# Nanobody mutations against a PqqD family protein

The target is the PqqD family protein of the HPr-rel-A system from Desulfinacum's spelling variant aside.

Target sequence: MKREDGRWRANKSWVHPYEWDQTVLYHELSGDLHILSPIAEAVWRRLEEGPAATAELVNRVRGELDLQWTADLEEQVVALFQEMDASGLIERTFP

Starting nanobody, numbered sequentially along the chain: QVQLQESGGGLVQPGGSLRLSCAASGTSVGDFFMGWYRQAPGKERELVASILSDGDTYYAESVEGRFTISRDNVKNTLYLQMNSLKPEDTAMYYCRDTWRNSWGQGTQVTVSS

Folding the sequences together gives this model.
Amino acid sequence: MKREDGRWRANKSWVHPYEWDQTVLYHELSGDLHILSPIAEAVWRRLEEGPAATAELVNRVRGELDLQWTADLEEQVVALFQEMDASGLIERTFP
Amino acid sequence: QVQLQESGGGLVQPGGSLRLSCAASGTSVGDFFMGWYRQAPGKERELVASILSDGDTYYAESVEGRFTISRDNVKNTLYLQMNSLKPEDTAMYYCRDTWRNSWGQGTQVTVSS
């Protein structure tokens, strides 16, 4: 199937994870610390395995966390991807 | 610039059917999150159905089994097939690209009792 929504990857060059009670990401260039929600943690862990399409990440989150897909969840997931991208934690690999 | 234009609304008797269309430009209906919302007079806008980039679908409980969301990536068009329509389905129906927070202008569906 040649219709793609682009792929995401973790920005491992500058982002360093720490596995405490929660996963915390340290961004070396900004100096920011990011405490990951369960949804963000699931996204990050899948991306540590390699790049993934948006749909693949959504399906991983739904499966791991046993979440019902609602308007609230859809908006939370979209906002999360946009926030992680803007913070330099993840990036699109598809120009 | 994302543009979404709905069509296919109208007046229908209870038990009837309608098919809504949403022609998209500036975005792909197969890309991220596309969906149908509706707003009845005096009520809040609610999610009716959504389709994810991989084709998985979600439906509000009130329409489950009666409505079907689909898309045609070649025509770049999102669809909502509405069967067994009830007066409670009367509303303005909107197409939305959730990723870009873009809305169409809406198409009216009126189910007369």
């Amino acid at each position: 199937m040649k219709r793609e929504d682009g792929r995401w990857r973790a920005n491992k060059s500058w982002v360093h994870p720490y596995e405490w009670d929660q996963t915390v990401l340290y961004h070396e260039l900004s100096g920011d610390l990011h405490i990951l929600s369960p949804i963000a943690e699931a996204v990050w862990r899948r991306l540590e395995e390699g790049p993934a399409a948006t749909a693949e990440l959504v399906n991983r989150v739904r499966g791991e966390l046993d979440l019902q897909w609602t308007a609230d969840l859809e908006e939370q997931v979209v906002a999360l991807f946009q926030e992680m991208d803007a913070s330099g934690l993840i990036e699109r690999t598809f120009p | 610039q994302v543009q979404l234009q709905e069509s296919g609304g109208g007046l229908v008797q209870p038990g009837g059917s309608l098919r809504l269309s949403c022609a998209a430009s500036g975005t792909s209906v197969g890309d991220f999150f596309m969906g149908w919302y509706r707003q009845a007079p005096g009520k809040e806008r609610e999610l009716v159905a959504s389709i994810l980039s991989d084709g998985d679908t979600y439906y509000a409980e009130s329409v489950e089994g009666r409505f079907t969301i689909s898309r045609d990536n070649v025509k770049n068009t999102l669809y909502l097939q509405m069967n067994s329509l009830k007066p409670e389905d009367t509303a303005m129906y909107y197409c939305r690209d959730t990723w870009r927070n873009s809305w169409g202008q809406g198409t009216q569906v009126t189910v007369s009792s």

All structures and binding effects here come from modelling, so none should be taken as a laboratory result.

## CDR1 and CDR2 around target T54 and A55

The first mutant changes F to L at position 32, in CDR1, and is predicted to bind much more weakly than the starting design. F32 lies against target T54 and R92, whereas the leucine version cannot be placed reliably on the target. A flat ring can cover an arginine side chain in a way branched leucine cannot, which may explain the loss. The starting design remains the current lead.

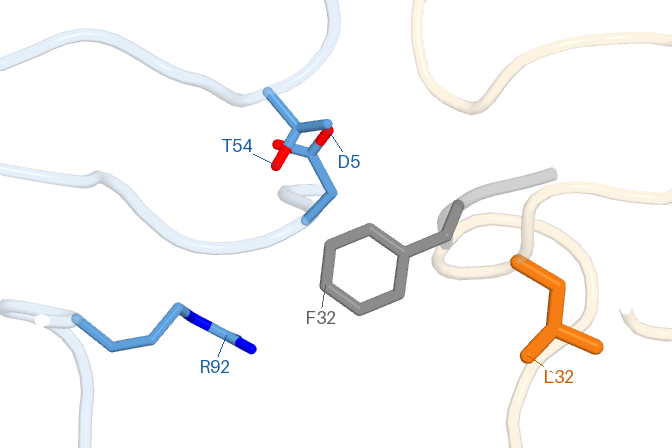
F to L at position 32 near target D5, T54 and R92, with the old side chain gray, the new one orange and target residues blue. The close-ups each come from a single predicted structure, whose polar contacts are dashed; the text counts only contacts that most of the models share.

With L to D at position 52, in CDR2, predicted binding is far weaker. L52 only grazes target V58, yet the mutant has no dependable binding mode. So light a contact hardly explains the drop, though putting a charge beside a hydrophobic patch is probably costly.

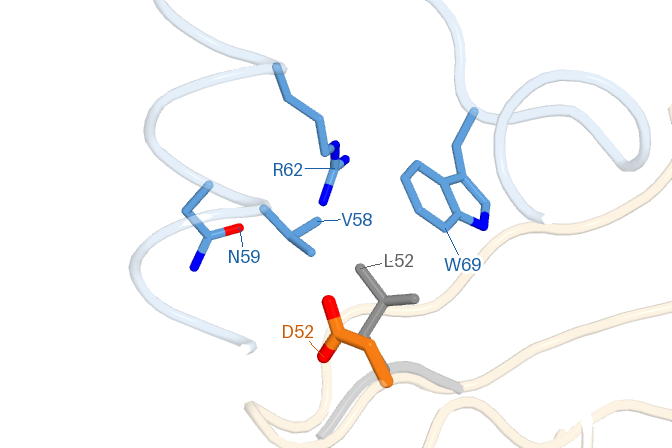
L to D at position 52, with target V58, N59, R62 and W69.

Next door, S to L at position 53 is predicted to bind more weakly. The serine hydrogen bonds to D5 in a target loop. Leucine cannot do that and is bulkier, either of which could be why the modelled complex becomes uncertain.

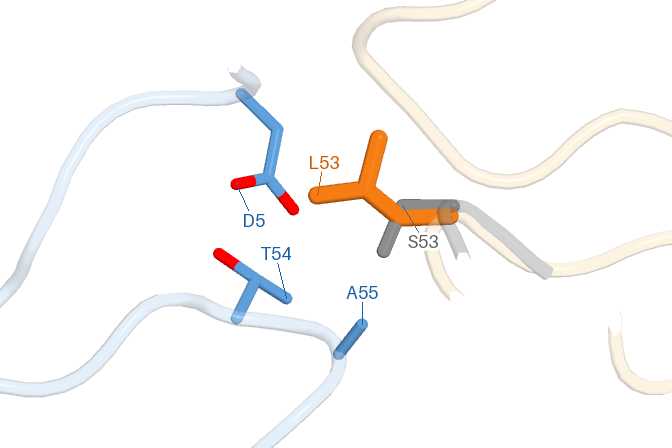
S to L at position 53, with target D5, T54 and A55.

The next mutant combines F to H at position 32, F to W at 33, D to T at 54 and T to S at 98, and is expected to bind much more weakly. No clear complex emerges. Binder F33 normally sits among target T54, V58, W69, E74 and V78, where tryptophan may be too large, but the other mutations could equally be responsible.

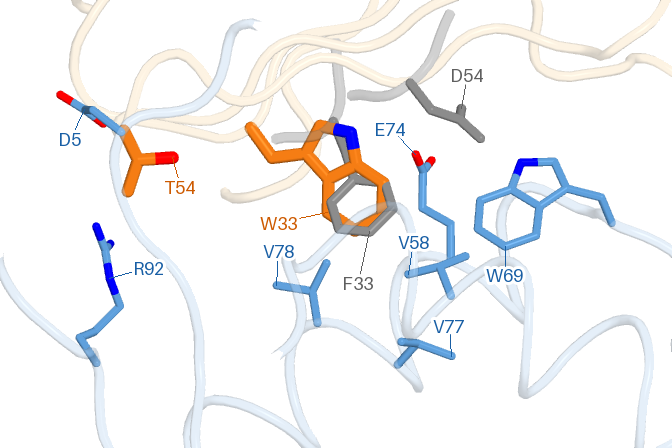
F to W at position 33 and D to T at 54, with target residues including V58, W69, E74 and V78.

Changing D to E at position 54 gives a mutant predicted to bind more tightly. The aspartate only rests against target A55. Glutamate reaches target A53, T54 and A55 and hydrogen bonds to the backbone of the latter two. They begin a helix, where exposed backbone NH groups welcome a carboxylate, so the extra methylene probably supplies the reach needed. Binder D56 also gains contact with target A55, while binder S50 loses its hydrogen bond to target W69. This becomes the current lead.

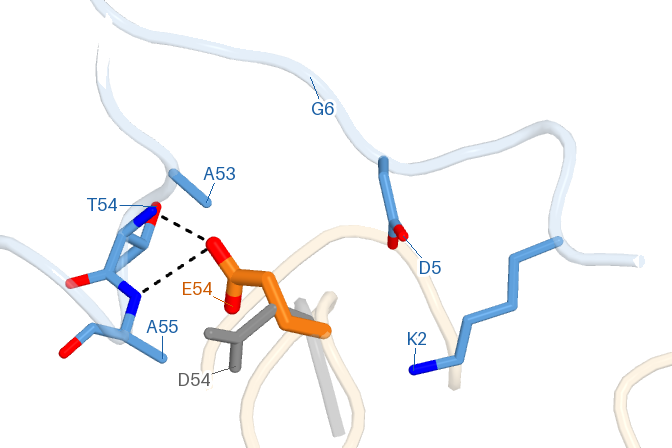
D to E at position 54, with target A53, T54 and A55 among the residues drawn.

## CDR2 and CDR3 around target W69 and E74

In CDR3, T to N at position 98 makes predicted binding much weaker. Threonine hydrogen bonds to target E74 and nestles against both E74 and V78, a good match for its hydroxyl and methyl groups. Asparagine can also donate hydrogen bonds, but its longer, more polar side chain probably fits this spot poorly, and the mutant finds no convincing placement.

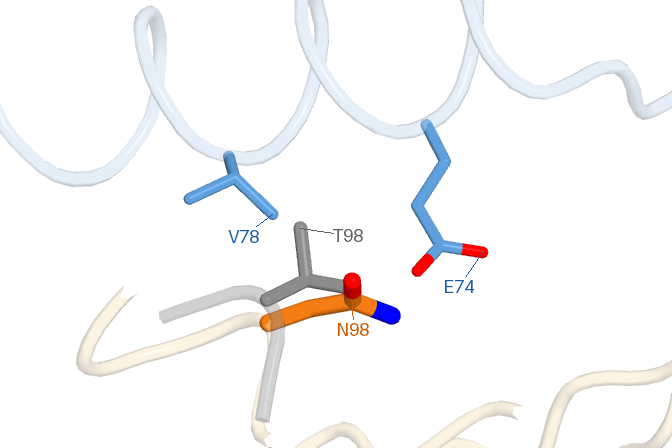
T to N at position 98, with target E74 and V78.

Combining D to S at position 31, S to Y at 50, L to I at 52 and R to P at 96 is also predicted to weaken binding greatly. In the current lead, D31 has no lasting contact, S50 hydrogen bonds to target E74, L52 lies against target T54 and A55, and R96 forms a salt bridge with target E75. The mutant removes both the serine and the positive charge, but its geometry is too uncertain to single out a cause.

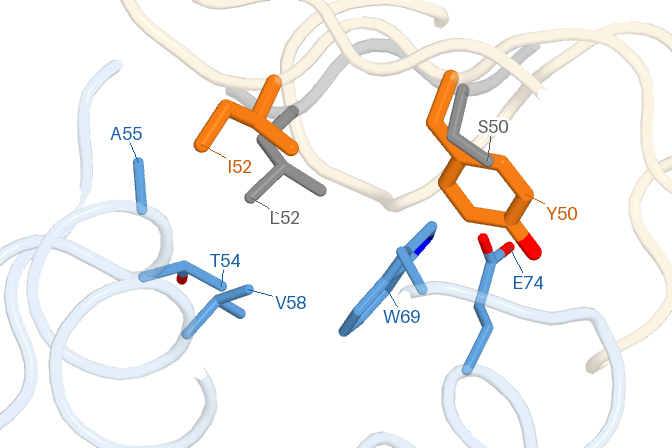
L to I at position 52 and S to Y at 50, with target T54, A55, V58, W69 and E74.

A mutant with S to Y at position 53, E to D at 54, D to A at 56 and Y to F at 58 is predicted to bind more weakly. It docks differently: Y53 meets target W20, D54 hydrogen bonds to target Y18, A56 has no regular partner, and F58 lies against target H16, Y26 and E28. The lead's Y58 instead covers target V58, R62 and W69 and hydrogen bonds to N59. Giving up that bond along with the reach of binder E54 may leave CDR2 poorly anchored.

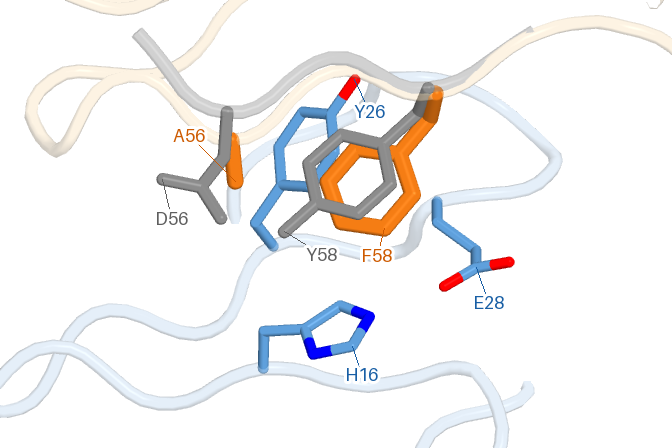
Y to F at position 58 and D to A at 56, with target H16, Y26 and E28.

On its own, S to F at position 50 is expected to bind far more weakly. The hydroxyl that bonds to target E74 is gone, and the model cannot settle on a complex. A large ring probably crowds the space beside target W69 and E74.

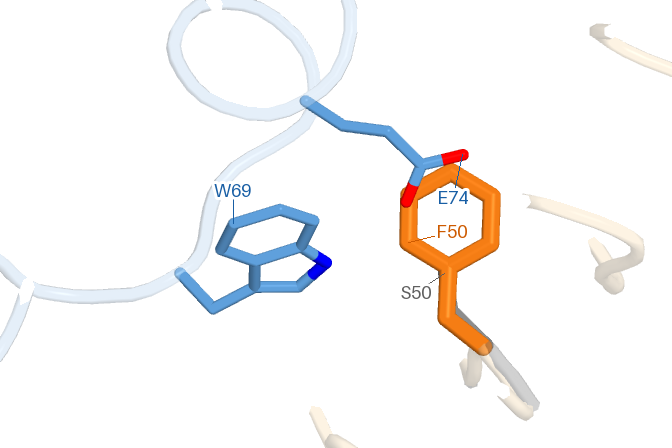
S to F at position 50, with target W69 and E74.

For D to H at position 31, F to Q at 33, S to N at 50 and R to K at 96 together, the prediction is much weaker binding. Here too the placement is unreliable. Glutamine puts a polar group into the largely hydrophobic site of F33, a plausible cause, though the binder's links to target E74 and E75 are altered as well.

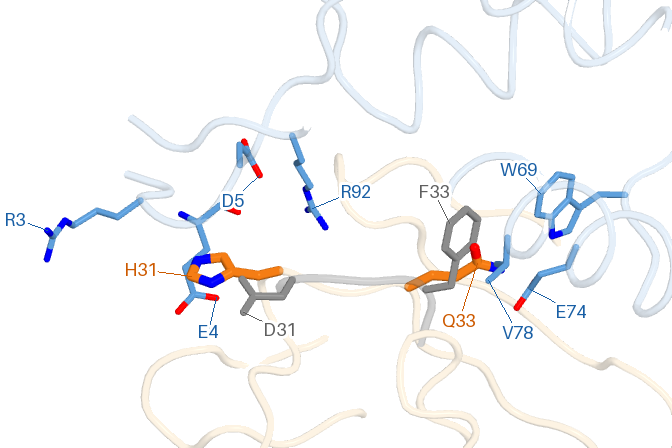
F to Q at position 33 and D to H at 31, with target residues including D5, W69, E74 and V78.

S to Y at position 50, this time alone, is predicted to bind much more weakly, again without a trustworthy complex. Tyrosine has a hydroxyl, but holds it too far from the backbone to stand in for serine's bond to target E74. Taken with phenylalanine, this suggests there is no room for a ring, and this mutation could suffice to explain the earlier combination containing it.

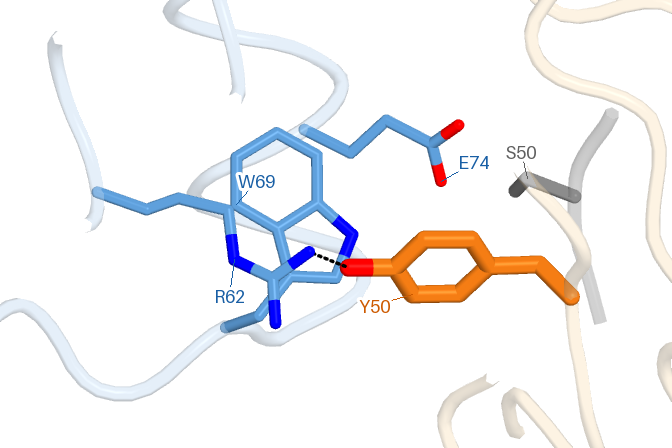
S to Y at position 50, with target R62, W69 and E74.

## Positions 32 and 58, on opposite sides of the site

Making F to Y at position 32, S to G at 50, E to Q at 54 and Y to I at 58 yields far weaker predicted binding. The hydroxyls that bond to target E74 and N59 disappear, as does the charge facing the backbone of target T54 and A55. No binding mode stands out, and the individual effects cannot be separated.

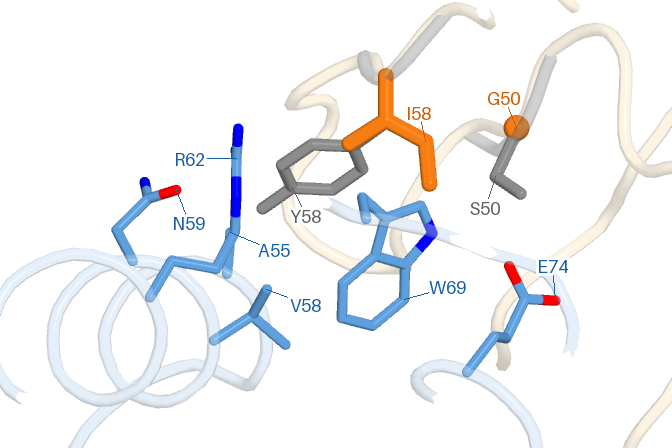
Y to I at position 58 and S to G at 50, with target residues including V58, R62, W69 and E74.

By itself, F to Y at position 32 is predicted to bind more tightly, and becomes the current lead. The ring stays against target R92, and binder S53 gains a hydrogen bond to that arginine. Tyrosine probably keeps the flat surface that leucine lacks while better suiting a polar rim. The previous combination evidently masked this benefit.

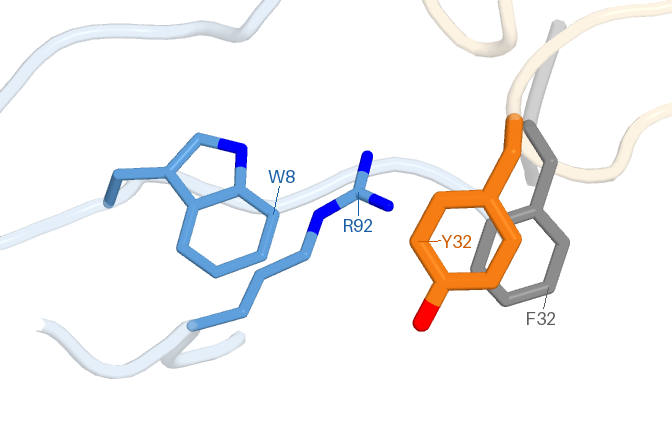
F to Y at position 32, with target W8 and R92.

Y to I at position 58, made alone on this lead, is expected to bind much more weakly. The tyrosine's contacts with target V58, N59, R62 and W69 give way to isoleucine contacts with target Y26 and E28. As the nanobody moves, its F33 loses target W69 and its framework L47 loses W69 and T70. In this background, the tyrosine seems to help hold the binder in place.

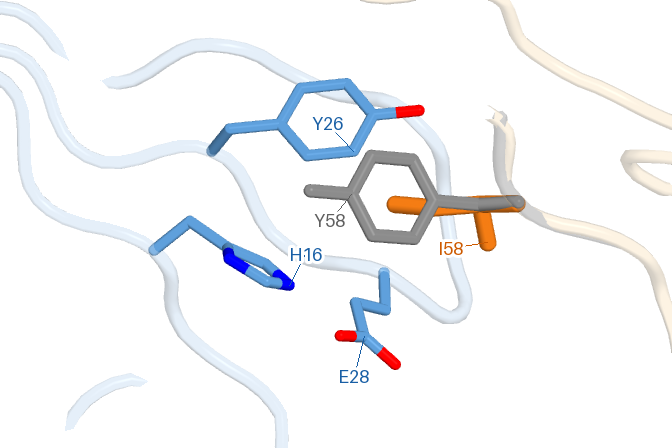
Y to I at position 58, with target H16, Y26 and E28.

Predicted binding also falls sharply with S to A at position 28, Y to S at 32, Y to F at 58 and R to K at 96. Binder S28 has no regular partner, but the other mutations remove the ring against target R92, delete the hydroxyl bonded to target N59 and reshape the charge facing target E75. Any could contribute, and the complex is too poorly defined to say which.

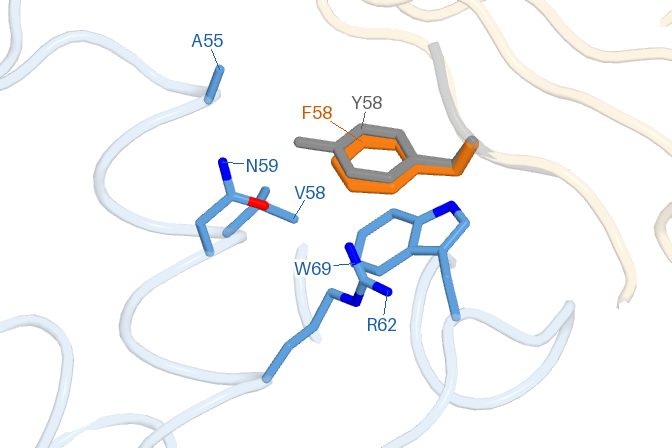
Y to F at position 58, with target A55, V58, N59, R62 and W69.

## CDR contacts along the target helices and at the rim

The mutant carrying G to S at position 30, Y to F at 32, Y to P at 58 and T to A at 98 is predicted to bind more weakly. It sits somewhat differently, with S30 brushing target D5 and F32 touching target D5, T54 and R92. P58 keeps only target W69, and A98 touches target E74 without hydrogen bonding. Binder S50 also loses its bond to E74, and L52 trades target T54 and A55 for W69. A new salt bridge from binder D56 to target R62 apparently does not compensate.

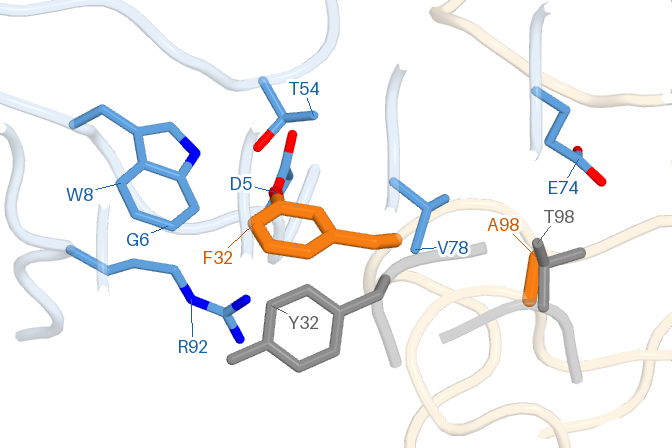
Y to F at position 32 and T to A at 98, with target residues including T54, E74, V78 and R92.

With F to M at position 33, S to R at 50, T to I at 98 and W to T at 99, binding is predicted to be far weaker. W99 normally spreads across target W8, V78, F81 and Q82, an area threonine cannot cover. The ring at 33 and the hydroxyls facing target E74 go too, so the lack of a credible complex cannot be pinned on one mutation.

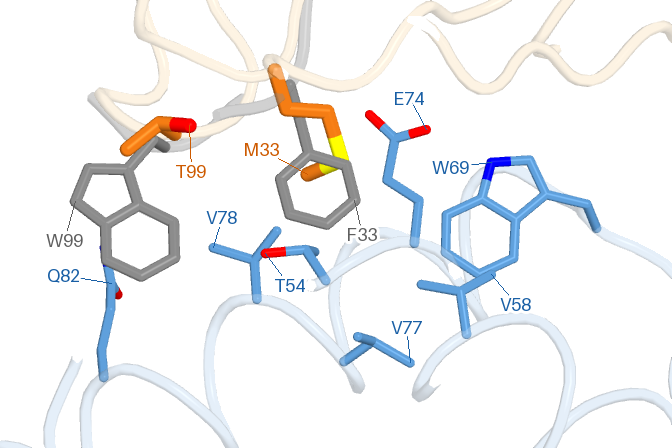
F to M at position 33 and W to T at 99, with target residues including V58, W69, V78 and Q82.

Together, I to N at position 51, S to G at 53, D to N at 56 and Y to I at 58 are predicted to bind more tightly, giving a new current lead. N51, like the isoleucine, has no persistent contact. G53 gives up the bond to target R92 and just brushes target E4, N56 stays against target A55, and I58 touches target R62 and W69. Binder Y32 now hydrogen bonds to target R92 and reaches T54. Binder F33 exchanges target W69 for F81, while binder L52 and E54 lose target T54 and A53, respectively.

Isoleucine at 58 does badly alone, so its effect depends on the accompanying mutations. Glycine may let CDR2 settle differently, and N56 removes a negative charge near an acidic target, but neither is tested separately.

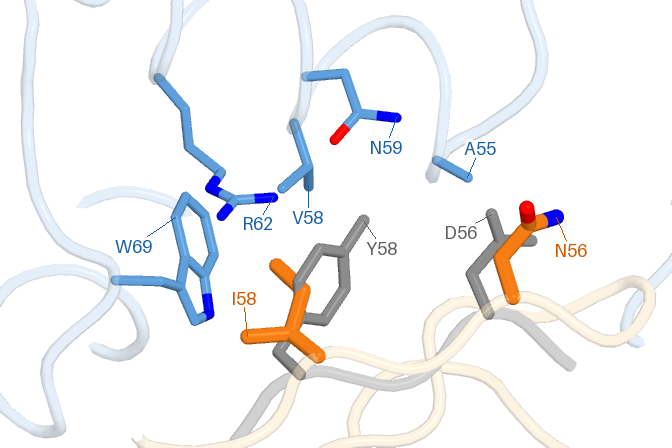
Y to I at position 58 and D to N at 56, with target A55, V58, N59, R62 and W69.

R to N at position 100, in CDR3, leaves predicted binding essentially unchanged. Neither side chain keeps in contact with the target, which probably explains the indifference. The current lead retains R100.

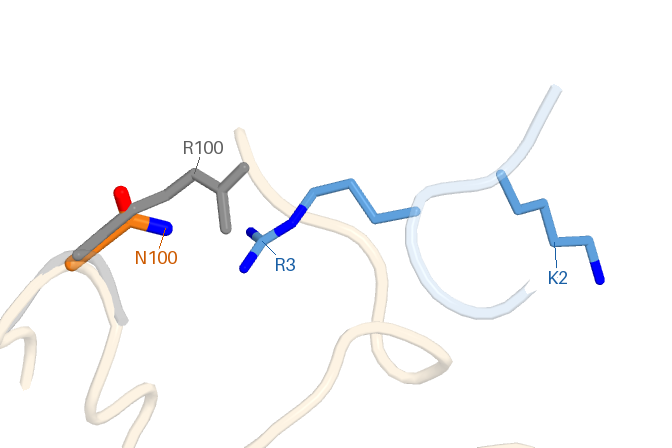
R to N at position 100, with target K2 and R3.

## What the predictions favor at this interface

The best design carries Y32, N51, G53, E54, N56 and I58. It is predicted to bind much more tightly than the start, although its modelled interface is only moderately certain.

Final sequence: QVQLQESGGGLVQPGGSLRLSCAASGTSVGDYFMGWYRQAPGKERELVASNLGEGNTIYAESVEGRFTISRDNVKNTLYLQMNSLKPEDTAMYYCRDTWRNSWGQGTQVTVSS

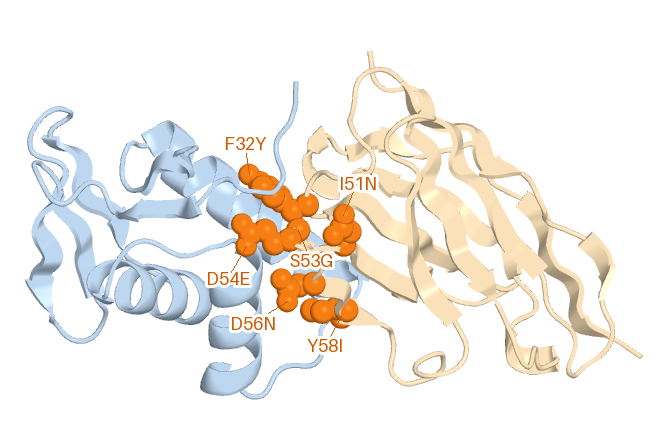
The final complex, with the target pale blue, the binder pale orange and side chains that differ from the start as orange spheres.

The predictions favor an aromatic core, with binder F33 against target T54, V58, E74, V78 and F81, and binder W99 across target W8, V78, F81 and Q82. Both are changed only in combinations, so their importance is inferred mostly from contacts. Framework L47 adds hydrophobic cover over target W69, T70 and A71.

The target's acidic residues call for well-placed partners. Binder S50, T98 and framework Y37 hydrogen bond to E74, while binder R96 and framework R71 form salt bridges with E75 and E4, respectively.

At the rim, tyrosine is preferred at 32, against target R92, along with a hydrophobic residue at 52 and a small one at 53. Glutamate improves on aspartate at 54, though it is not among the final model's main contacts. Position 58 needs to cover target R62 and W69, which isoleucine manages only alongside the other CDR2 mutations.

The models argue against rings at 50, leucine at 32 or 53, aspartate at 52 and asparagine at 98, and against judging any mutation solely by a combination that contains it.